# Minibinder variants against a glutamyl-tRNA amidotransferase

The target is glutamyl-tRNA amidotransferase from Candidatus Gottesmanbacteria, possibly a single domain of it.

Target sequence: MIKDDIQKAIFQALKEKKETDLKALRFILSEIKYAEIDTRKELTDDEVVLLLHKEINKRKEAVTYFIKGKRNDLVEEEEKQIEVIKKYMPQELTNRELEKIIDKILSSTAEKNFGRIIGLVMAKVKGRTDGRTVSDIVQKKISPK

Starting binder sequence: MTVQEFAAKVEKNPSLLGELVNFIRGRRLTEDEVDALMALVIILRRPYEGGELTDEEFRDYREFERMAREAVRALQ

In silico complex, binder last:
């Protein structure tokens, strides 16, 4: 389970005094535990991956605000934490790889409903990208203007 | 005390977060103030053991994040 891997990684990072790893992983574990309390159940690996993706996206947004505030020290720290979190993700698709997958799906389906097309794509790429990224690319491809 | 000065104080002493939330509640915020608050949201996302959060503290952080993001949307 990814949650167990994160717990083991925290223990190892403590032994090795990897401060950045500890900061990122402890926060992620806290988010997981909070979600489990809120839903009264243990998160599945798929649910953990969605949480990790959200946390990566929040940190990418954070970089934009730190750049505006000229806080390059915080930009660097945020980017380091993103890389730590990515270790527990399925390998992320590049935009090029995602576009190829979407092109294949669009060329092989008669489906015209945007939401159903998103559903088909998300089933194929589960955990390797987020729904907003998929939605943006699909919308661009079916509405070329 | 400006919003930016208060945010800087909370960065150094996160126990002041509740006071900052009360200070900004209901205020009309400038773009620069909102940028400072969003930077603080990210700074206070502290995954290290020394910044370990109780359930109550984590709930306070989530409320602050919600308020800051609402302020971003209000500028749009």
């Amino acid at each position: 389970m990814i949650k167990d891997d994160i717990q083991k990684a925290i223990f190892q990072a403590l032994k090795e005094k990897k401060e950045t790893d500890l900061k990122a992983l402890r926060f992620i574990l806290s988010e997981i535990k909070y979600a489990e309390i809120d839903t009264r159940k243990e998160l599945t690996d798929d649910e953990v991956v969605l949480l990790l993706h959200k946390e990566i996206n929040k940190r990418k947004e954070a970089v934009t605000y730190f750049i505006k505030g000229k806080r390059n020290d915080l930009v660097e720290e945020e980017e380091k934490q993103i890389e730590v979190i990515k270790k527990y993700m399925p390998q992320e698709l590049t935009n090029r790889e995602l576009e190829k997958i979407i092109d294949k799906i669009l060329s092989s389906t008669a489906e015209k409903n945007f939401g159903r097309i998103i559903g088909l794509v998300m089933a194929k790429v589960k955990g390797r990208t987020d729904g907003r990224t998929v939605s943006d690319i699909v919308q661009k491809k079916i509405s070329p203007k | 005390m400006t919003v930016q000065e208060f945010a800087a104080k909370v960065e150094k002493n996160p126990s002041l977060l509740g006071e900052l939330v009360n200070f900004i509640r209901g205020r009309r915020l400038t773009e620069d103030e909102v940028d400072a608050l969003m930077a603080l949201v990210i700074i206070l996302r502290r995954p290290y053991e020394g910044g370990e959060l109780t359930d109550e503290e984590f709930r306070d952080y989530r409320e602050f994040e919600r308020m800051a993001r609402e302020a971003v949307r209000a500028l749009q």

All structures and binding outcomes described here are computed by a structure prediction model, and none is measured.

## The middle of binder helix 3

The first step makes M38K in helix 3 of the starting design, which has no reliable docked position from which to read the contacts of M38. With M38K in place, the binder is predicted to underperform the start. The lysine variant cannot be placed reliably either, so contacts offer no explanation. M38 stays.

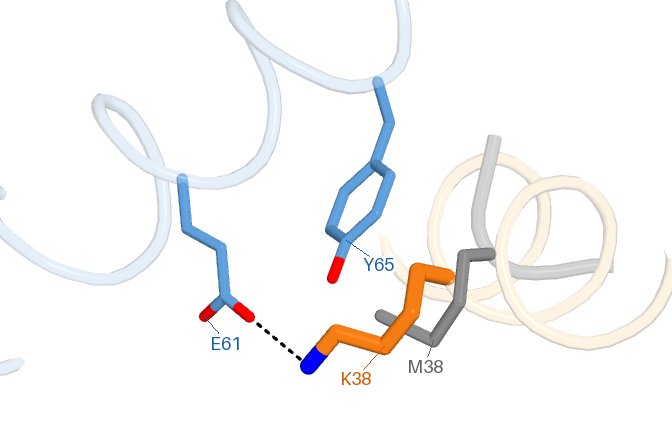
M38K near target E61 and Y65, with the old side chain in gray, the new one in orange and target residues in blue. Each close-up shows one of several predicted models, with close polar atoms joined by dashes; the text goes by what most predictions agree on, which may be fewer bonds.

I42F changes an isoleucine one turn along the helix, whose contacts are likewise uncertain. Judged against the start, it confers greatly improved predicted binding. The binder now takes a defined position, with F42 against target E61, A62, Y65 and F66. The ring probably covers this partly aromatic surface more fully than isoleucine can. I42F is carried forward.

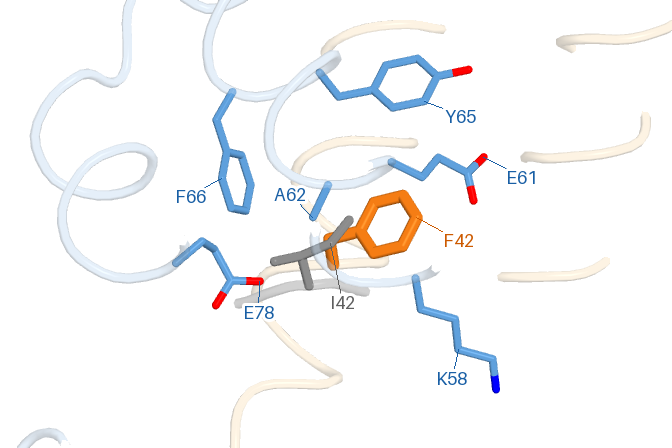
I42F among target K58, E61, A62, Y65, F66 and E78.

## Charged residues around the aromatic patch

E11W/A39L alters helix 1, where E11 forms a salt bridge with target R71, and helix 3, where A39 rests on target F66. Carrying both, the binder is expected to attach less firmly than the best design so far. W11 lies against R71 without a charge pair, and L39 still meets F66, but binder I43 loses that ring. The missing bridge or crowding by leucine could be responsible, and neither substitution is kept.

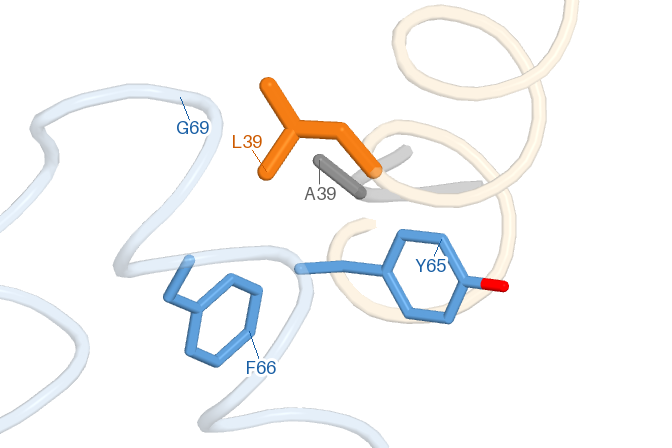
A39L beside target Y65, F66 and G69.

R45I replaces a helix 3 arginine that touches target F27 and K58 and pairs with target E55, despite the like charge of K58. Modelled binding by this variant trails that of the best design so far. I45 makes no lasting contact, which suggests that reaching this surface takes a long, charged side chain. R45 stays.

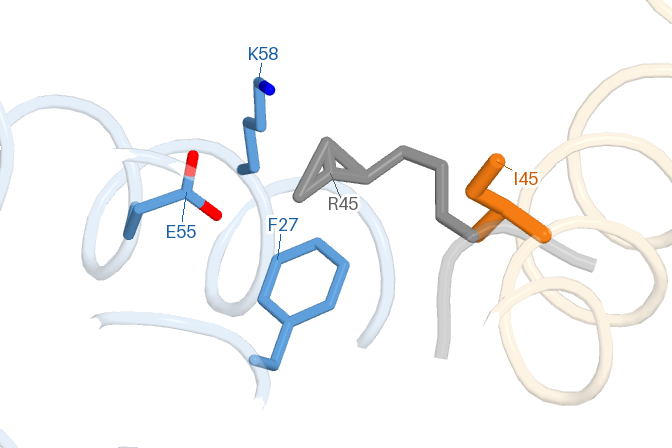
R45I with target F27, E55 and K58.

F42L/R45V changes the same arginine together with the ring that covers target E61, A62, Y65 and F66. With the pair in place, the binder is predicted to fall far short of the best design so far. L42 holds the other partners but misses E61, and V45 has no stable partner. Both side chains seem too small, though their shares of the loss cannot be separated. The pair is dropped.

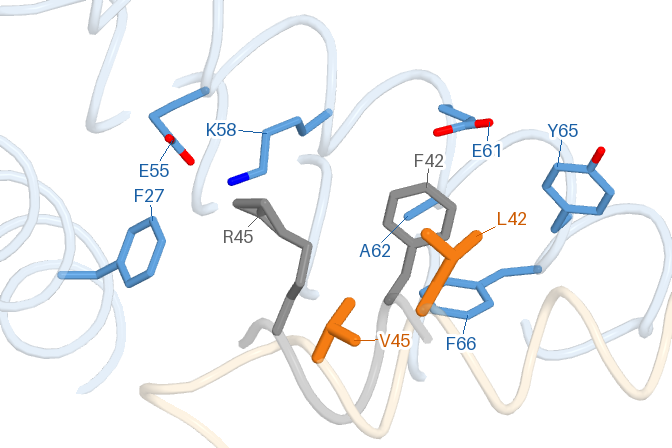
F42L/R45V with target F27, E55, K58, E61, A62, Y65 and F66.

E11K reverses the charge of the glutamate paired with target R71. Against the best design so far, it confers sharply diminished binding in the model. K11 puts a positive charge next to R71, presumably turning attraction into repulsion. As a lone substitution, it gives direct support for keeping an acid at position 11.

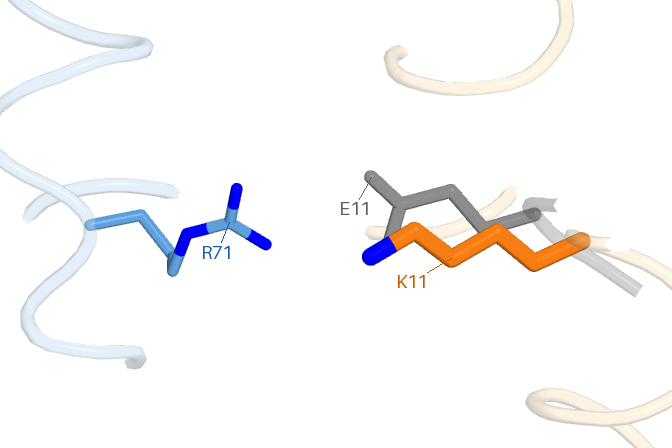
E11K next to target R71.

E11L/P47I replaces the partner of target R71 again, along with a helix 3 proline that has no regular contact. Carrying these, the binder is expected to attach much less firmly than the best design so far. Neither new residue engages the target, and the binder shifts. Its R45 now meets target R59 and E78, and its R46 meets target L74, while its A39 and I43 leave target F66 and I43 also leaves L74. The lost bridge or a backbone altered by removing proline might drive the move. Both original residues stay.

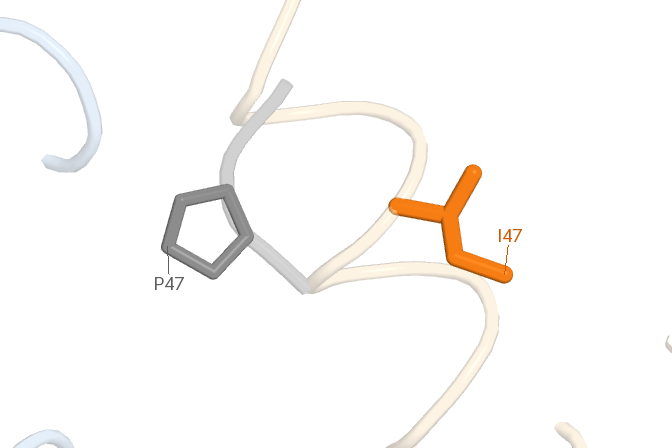
P47I, with the old binder laid onto the new pose and no target residue near enough to draw.

M38Y/R46E changes a methionine lying on target Y65 and a helix 3 arginine that grazes target F27, L74 and E77. Predicted binding trails that of the best design so far by a wide margin. Y38 stays on Y65 and E46 pairs with target K23, but the binder moves. It gains some contacts, including a hydrogen bond from its D35 to Y65, yet loses the bridges from its E11 and D35 to target R71 and K68, and its A39 leaves target F66. The charge reversal may pull it out of register, although a role for tyrosine cannot be excluded. The pair is set aside.

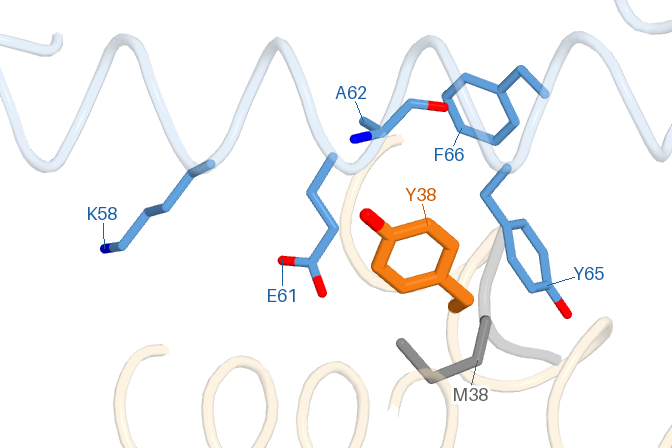
M38Y with target K58, E61, A62, Y65 and F66.

## The end of binder helix 3

G50L/F58A changes a glycine at the end of helix 3 and a phenylalanine in helix 4, neither in steady contact with the target. With both in place, the binder is predicted to outbind the best design so far. L50 settles on target F27, which binder R45 leaves, and A58 has no partner. Binder R46 gains target R59, while binder E49 comes near the like charges of target E31 and E55. Leucine on an aromatic ring is a plausible source of the gain, but F58A may act indirectly. Both are carried forward.

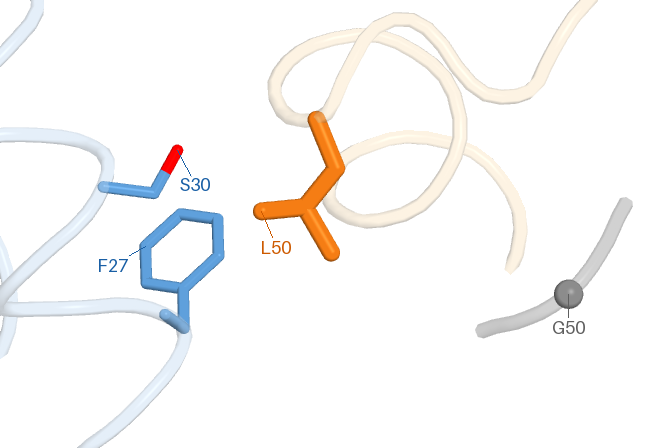
G50L near target F27 and S30, with the old binder laid onto the new pose.

R46Q neutralizes an arginine that now touches target F27 and the like-charged R59, and bridges to target E78. Judged against the best design so far, it confers about the same predicted binding. Q46 keeps F27 and hydrogen bonds to the backbone of target K23, while binder L50 moves from F27 to target R26. The new bond and relief from repulsion may offset the lost bridge. R46 is retained.

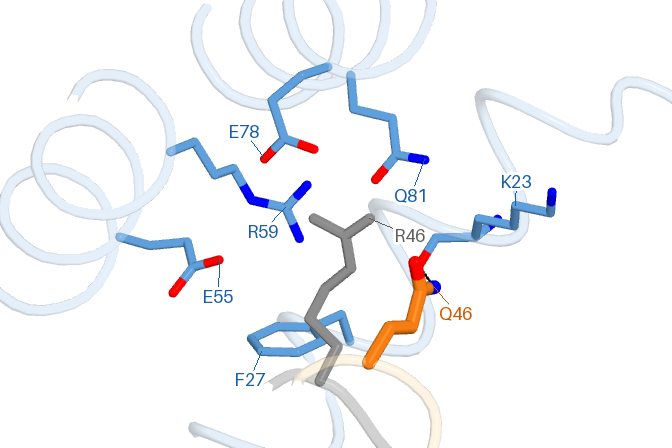
R46Q with target K23, F27, E55, R59, E78 and Q81.

## The surface around target A62 and F66

F42V puts a small branched residue in place of the ring on target E61, A62, Y65 and F66. The binder is expected to attach far less firmly than the best design so far. V42 misses E61, binder A39 leaves F66, and binder R45 trades target E55 for E61. Hydrophobicity without the ring's bulk appears insufficient, so F42 stays.

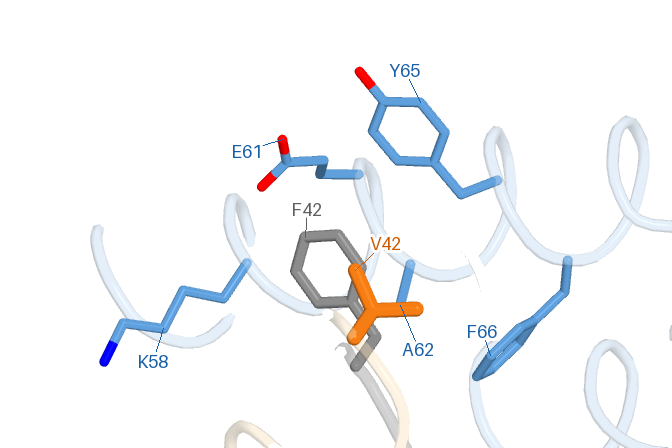
F42V among target K58, E61, A62, Y65 and F66.

F42T exchanges the same ring, with the same partners, for a polar residue shaped like valine. Computed binding falls far behind that of the best design so far. T42 reaches only target A62 and F66, and probably leaves the patch underfilled while bringing a hydroxyl to a largely nonpolar surface. It is not kept.

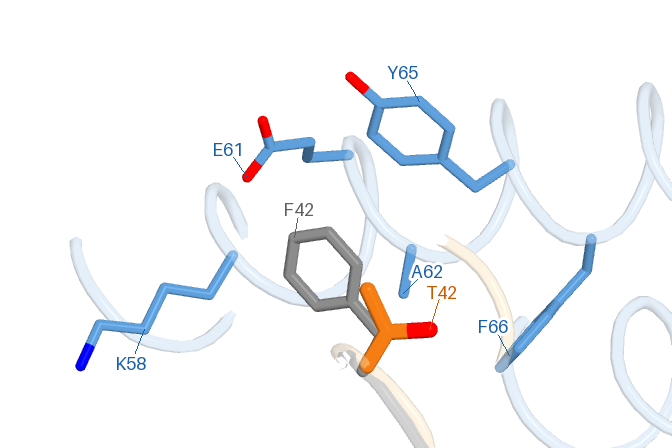
F42T among target K58, E61, A62, Y65 and F66.

## Target F27 and the acidic side chains

L50D/R69Y replaces the leucine on target F27 and a helix 4 arginine that bridges to target E61. With these in place, the binder is predicted to underperform the best design so far by a large margin. D50 still touches F27 and Y69 hydrogen bonds to E61, but binder R45 loses target E55 and K58. An acid against a ring and the loss of salt bridges could each be costly. Neither substitution is kept.

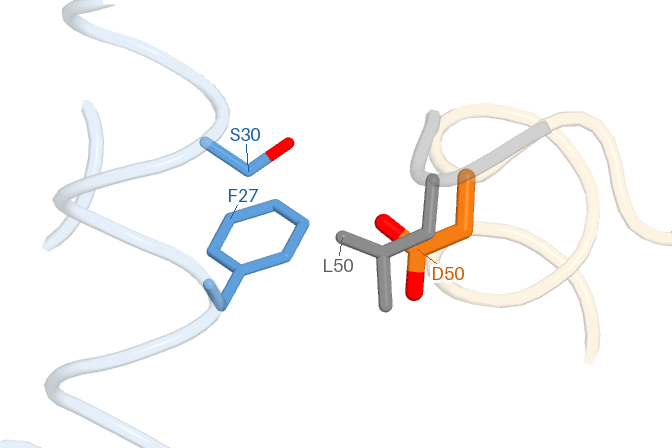
L50D beside target F27 and S30.

E49V removes a helix 3 glutamate that touches target F27 and pairs with target K58, while sitting close to target E31 and E55. Judged against the best design so far, it confers improved predicted binding. V49 rests on F27, and its backbone hydrogen bonds to target S30. Binder R45 gains F27 and a bridge to E31, although binder L50 loses its hold on F27 and binder R46 leaves target R59 and E78. Taking an acid away from other acids likely outweighs the lost bridges. E49V is carried forward.

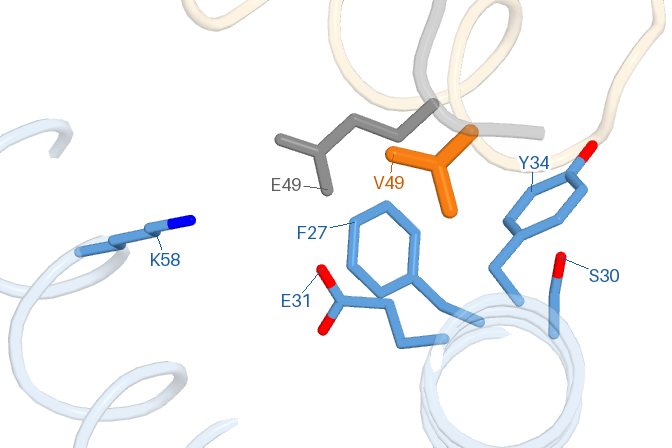
E49V with target F27, S30, E31, Y34 and K58.

L50V shortens a leucine that now only brushes target R26, F27, S30 and Y34. Carrying it, the binder is expected to attach about as firmly as the best design so far. V50 sits against F27, but the backbone bond from binder V49 to S30 disappears, perhaps an even trade. L50 stays.

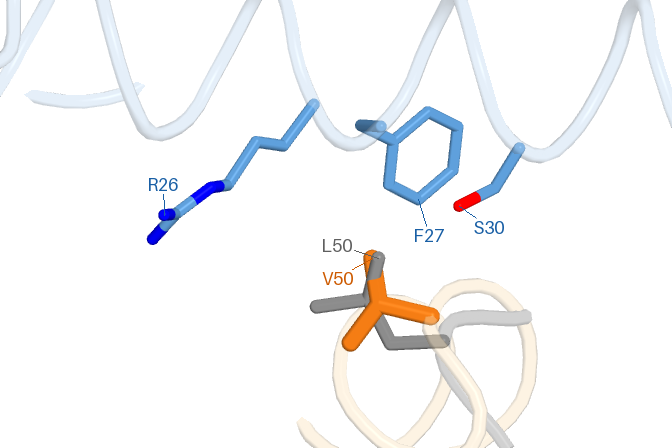
L50V near target R26, F27 and S30.

V49I/L50S changes that lightly engaged leucine and the valine that contacts target F27 and S30. Modelled binding trails that of the best design so far. I49 touches F27 and target E31, S50 only skims the surface, and binder R46 loses its packing and backbone hydrogen bond with target K23. Extra bulk at 49 or less nonpolar surface at 50 may unsettle the helix end. The pair is dropped.

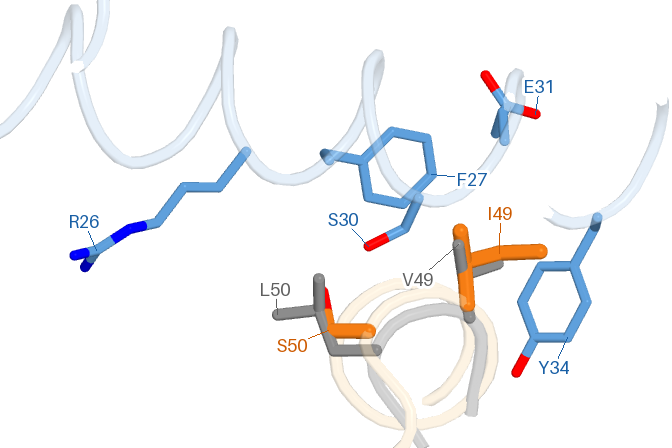
V49I/L50S with target R26, F27, S30, E31 and Y34.

## Around target Y65 and R71

M38Y/F42K replaces the methionine on target Y65 and the ring spanning target E61, A62, Y65 and F66. With both in place, the binder is predicted to underperform the best design so far. Y38 keeps Y65, whereas K42 misses it but touches the ring's other partners and bridges to E61. Binder R69 loses its own bridge to E61. Lysine's long chain may partly stand in for the ring, with its charge merely displacing an existing pair. Neither substitution is kept.

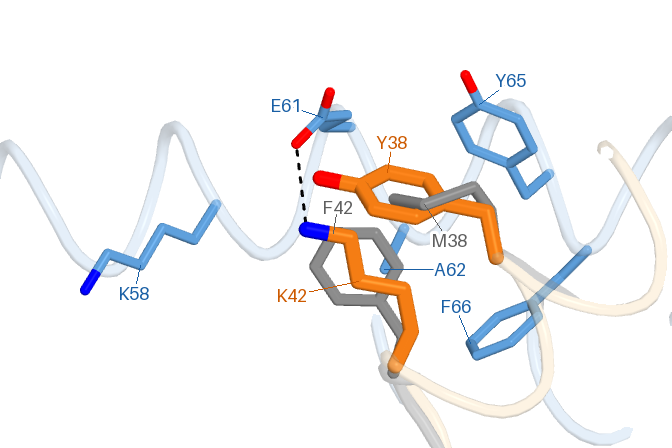
M38Y/F42K with target K58, E61, A62, Y65 and F66.

E11W/M38G changes the glutamate paired with target R71 and the methionine on target Y65. Against the best design so far, it confers greatly diminished computed binding. W11 leans on R71 with no salt bridge, G38 hardly reaches Y65, and binder D35 also loses that tyrosine. The missing charge pair and reduced packing probably add up, and glycine may loosen the helix. E11 and M38 stay.

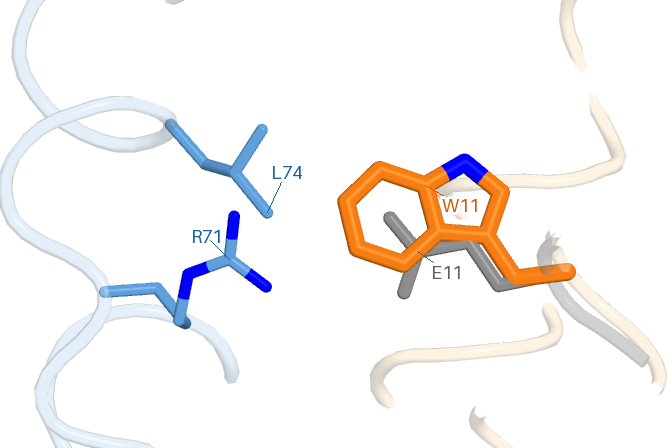
E11W near target R71 and L74.

F42I/L50I puts isoleucine in place of both the ring on target E61, A62, Y65 and F66 and the leucine grazing the surface around target F27. The binder is expected to attach less firmly than the best design so far. I42 misses E61 and I50 meets F27, while binder D35 stops packing against target Y65 and K68 and binder V49 loses its bond to target S30. Poorer coverage at 42 would fit the earlier variants, though this step does not isolate it. The pair is not kept.

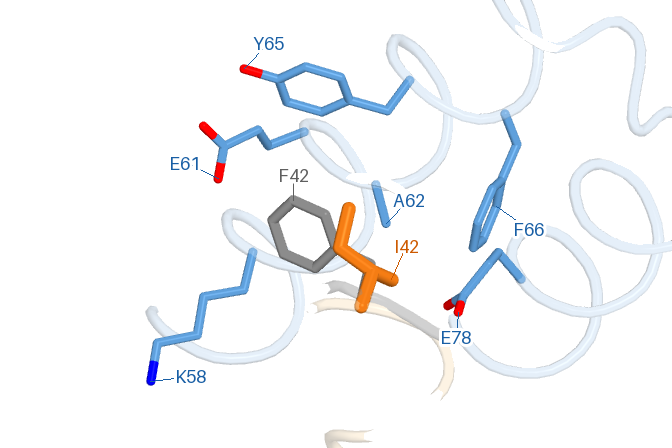
F42I among target K58, E61, A62, Y65, F66 and E78.

## The whole interface

The best design of the series carries I42F/E49V/G50L/F58A. Its predicted binding is far better than that of the start, and its interface is modelled with confidence.

Final binder sequence: MTVQEFAAKVEKNPSLLGELVNFIRGRRLTEDEVDALMALVFILRRPYVLGELTDEEARDYREFERMAREAVRALQ

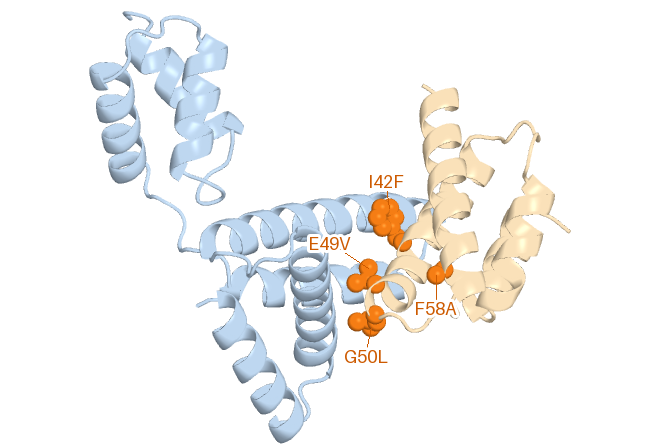
The final complex, with the target in pale blue, the binder in pale orange and side chains that differ from the start as orange spheres.

The predictions favor a helix that spans two aromatic sites on the target, one at Y65 and F66 and the other at F27. At the first, phenylalanine is the best residue tried at binder position 42, flanked by the nonpolar M38, A39 and I43. At the second, valine is preferred to glutamate at binder position 49, and leucine and valine serve about equally at 50.

Around these sites, the predictions favor complementary charges, most clearly an acid at binder position 11 for target R71 and a long basic residue at 45 for target E31 and E55. Binder D35 and R69 add bridges to target K68 and E61, though neither is tested alone, and binder position 46 accepts arginine or glutamine. The choices to avoid are smaller side chains at 42, short hydrophobic ones at 45, a positive charge at 11 and an acid at 49. Paired substitutions also argue, less directly, against acids at 46 or 50 and glycine at 38.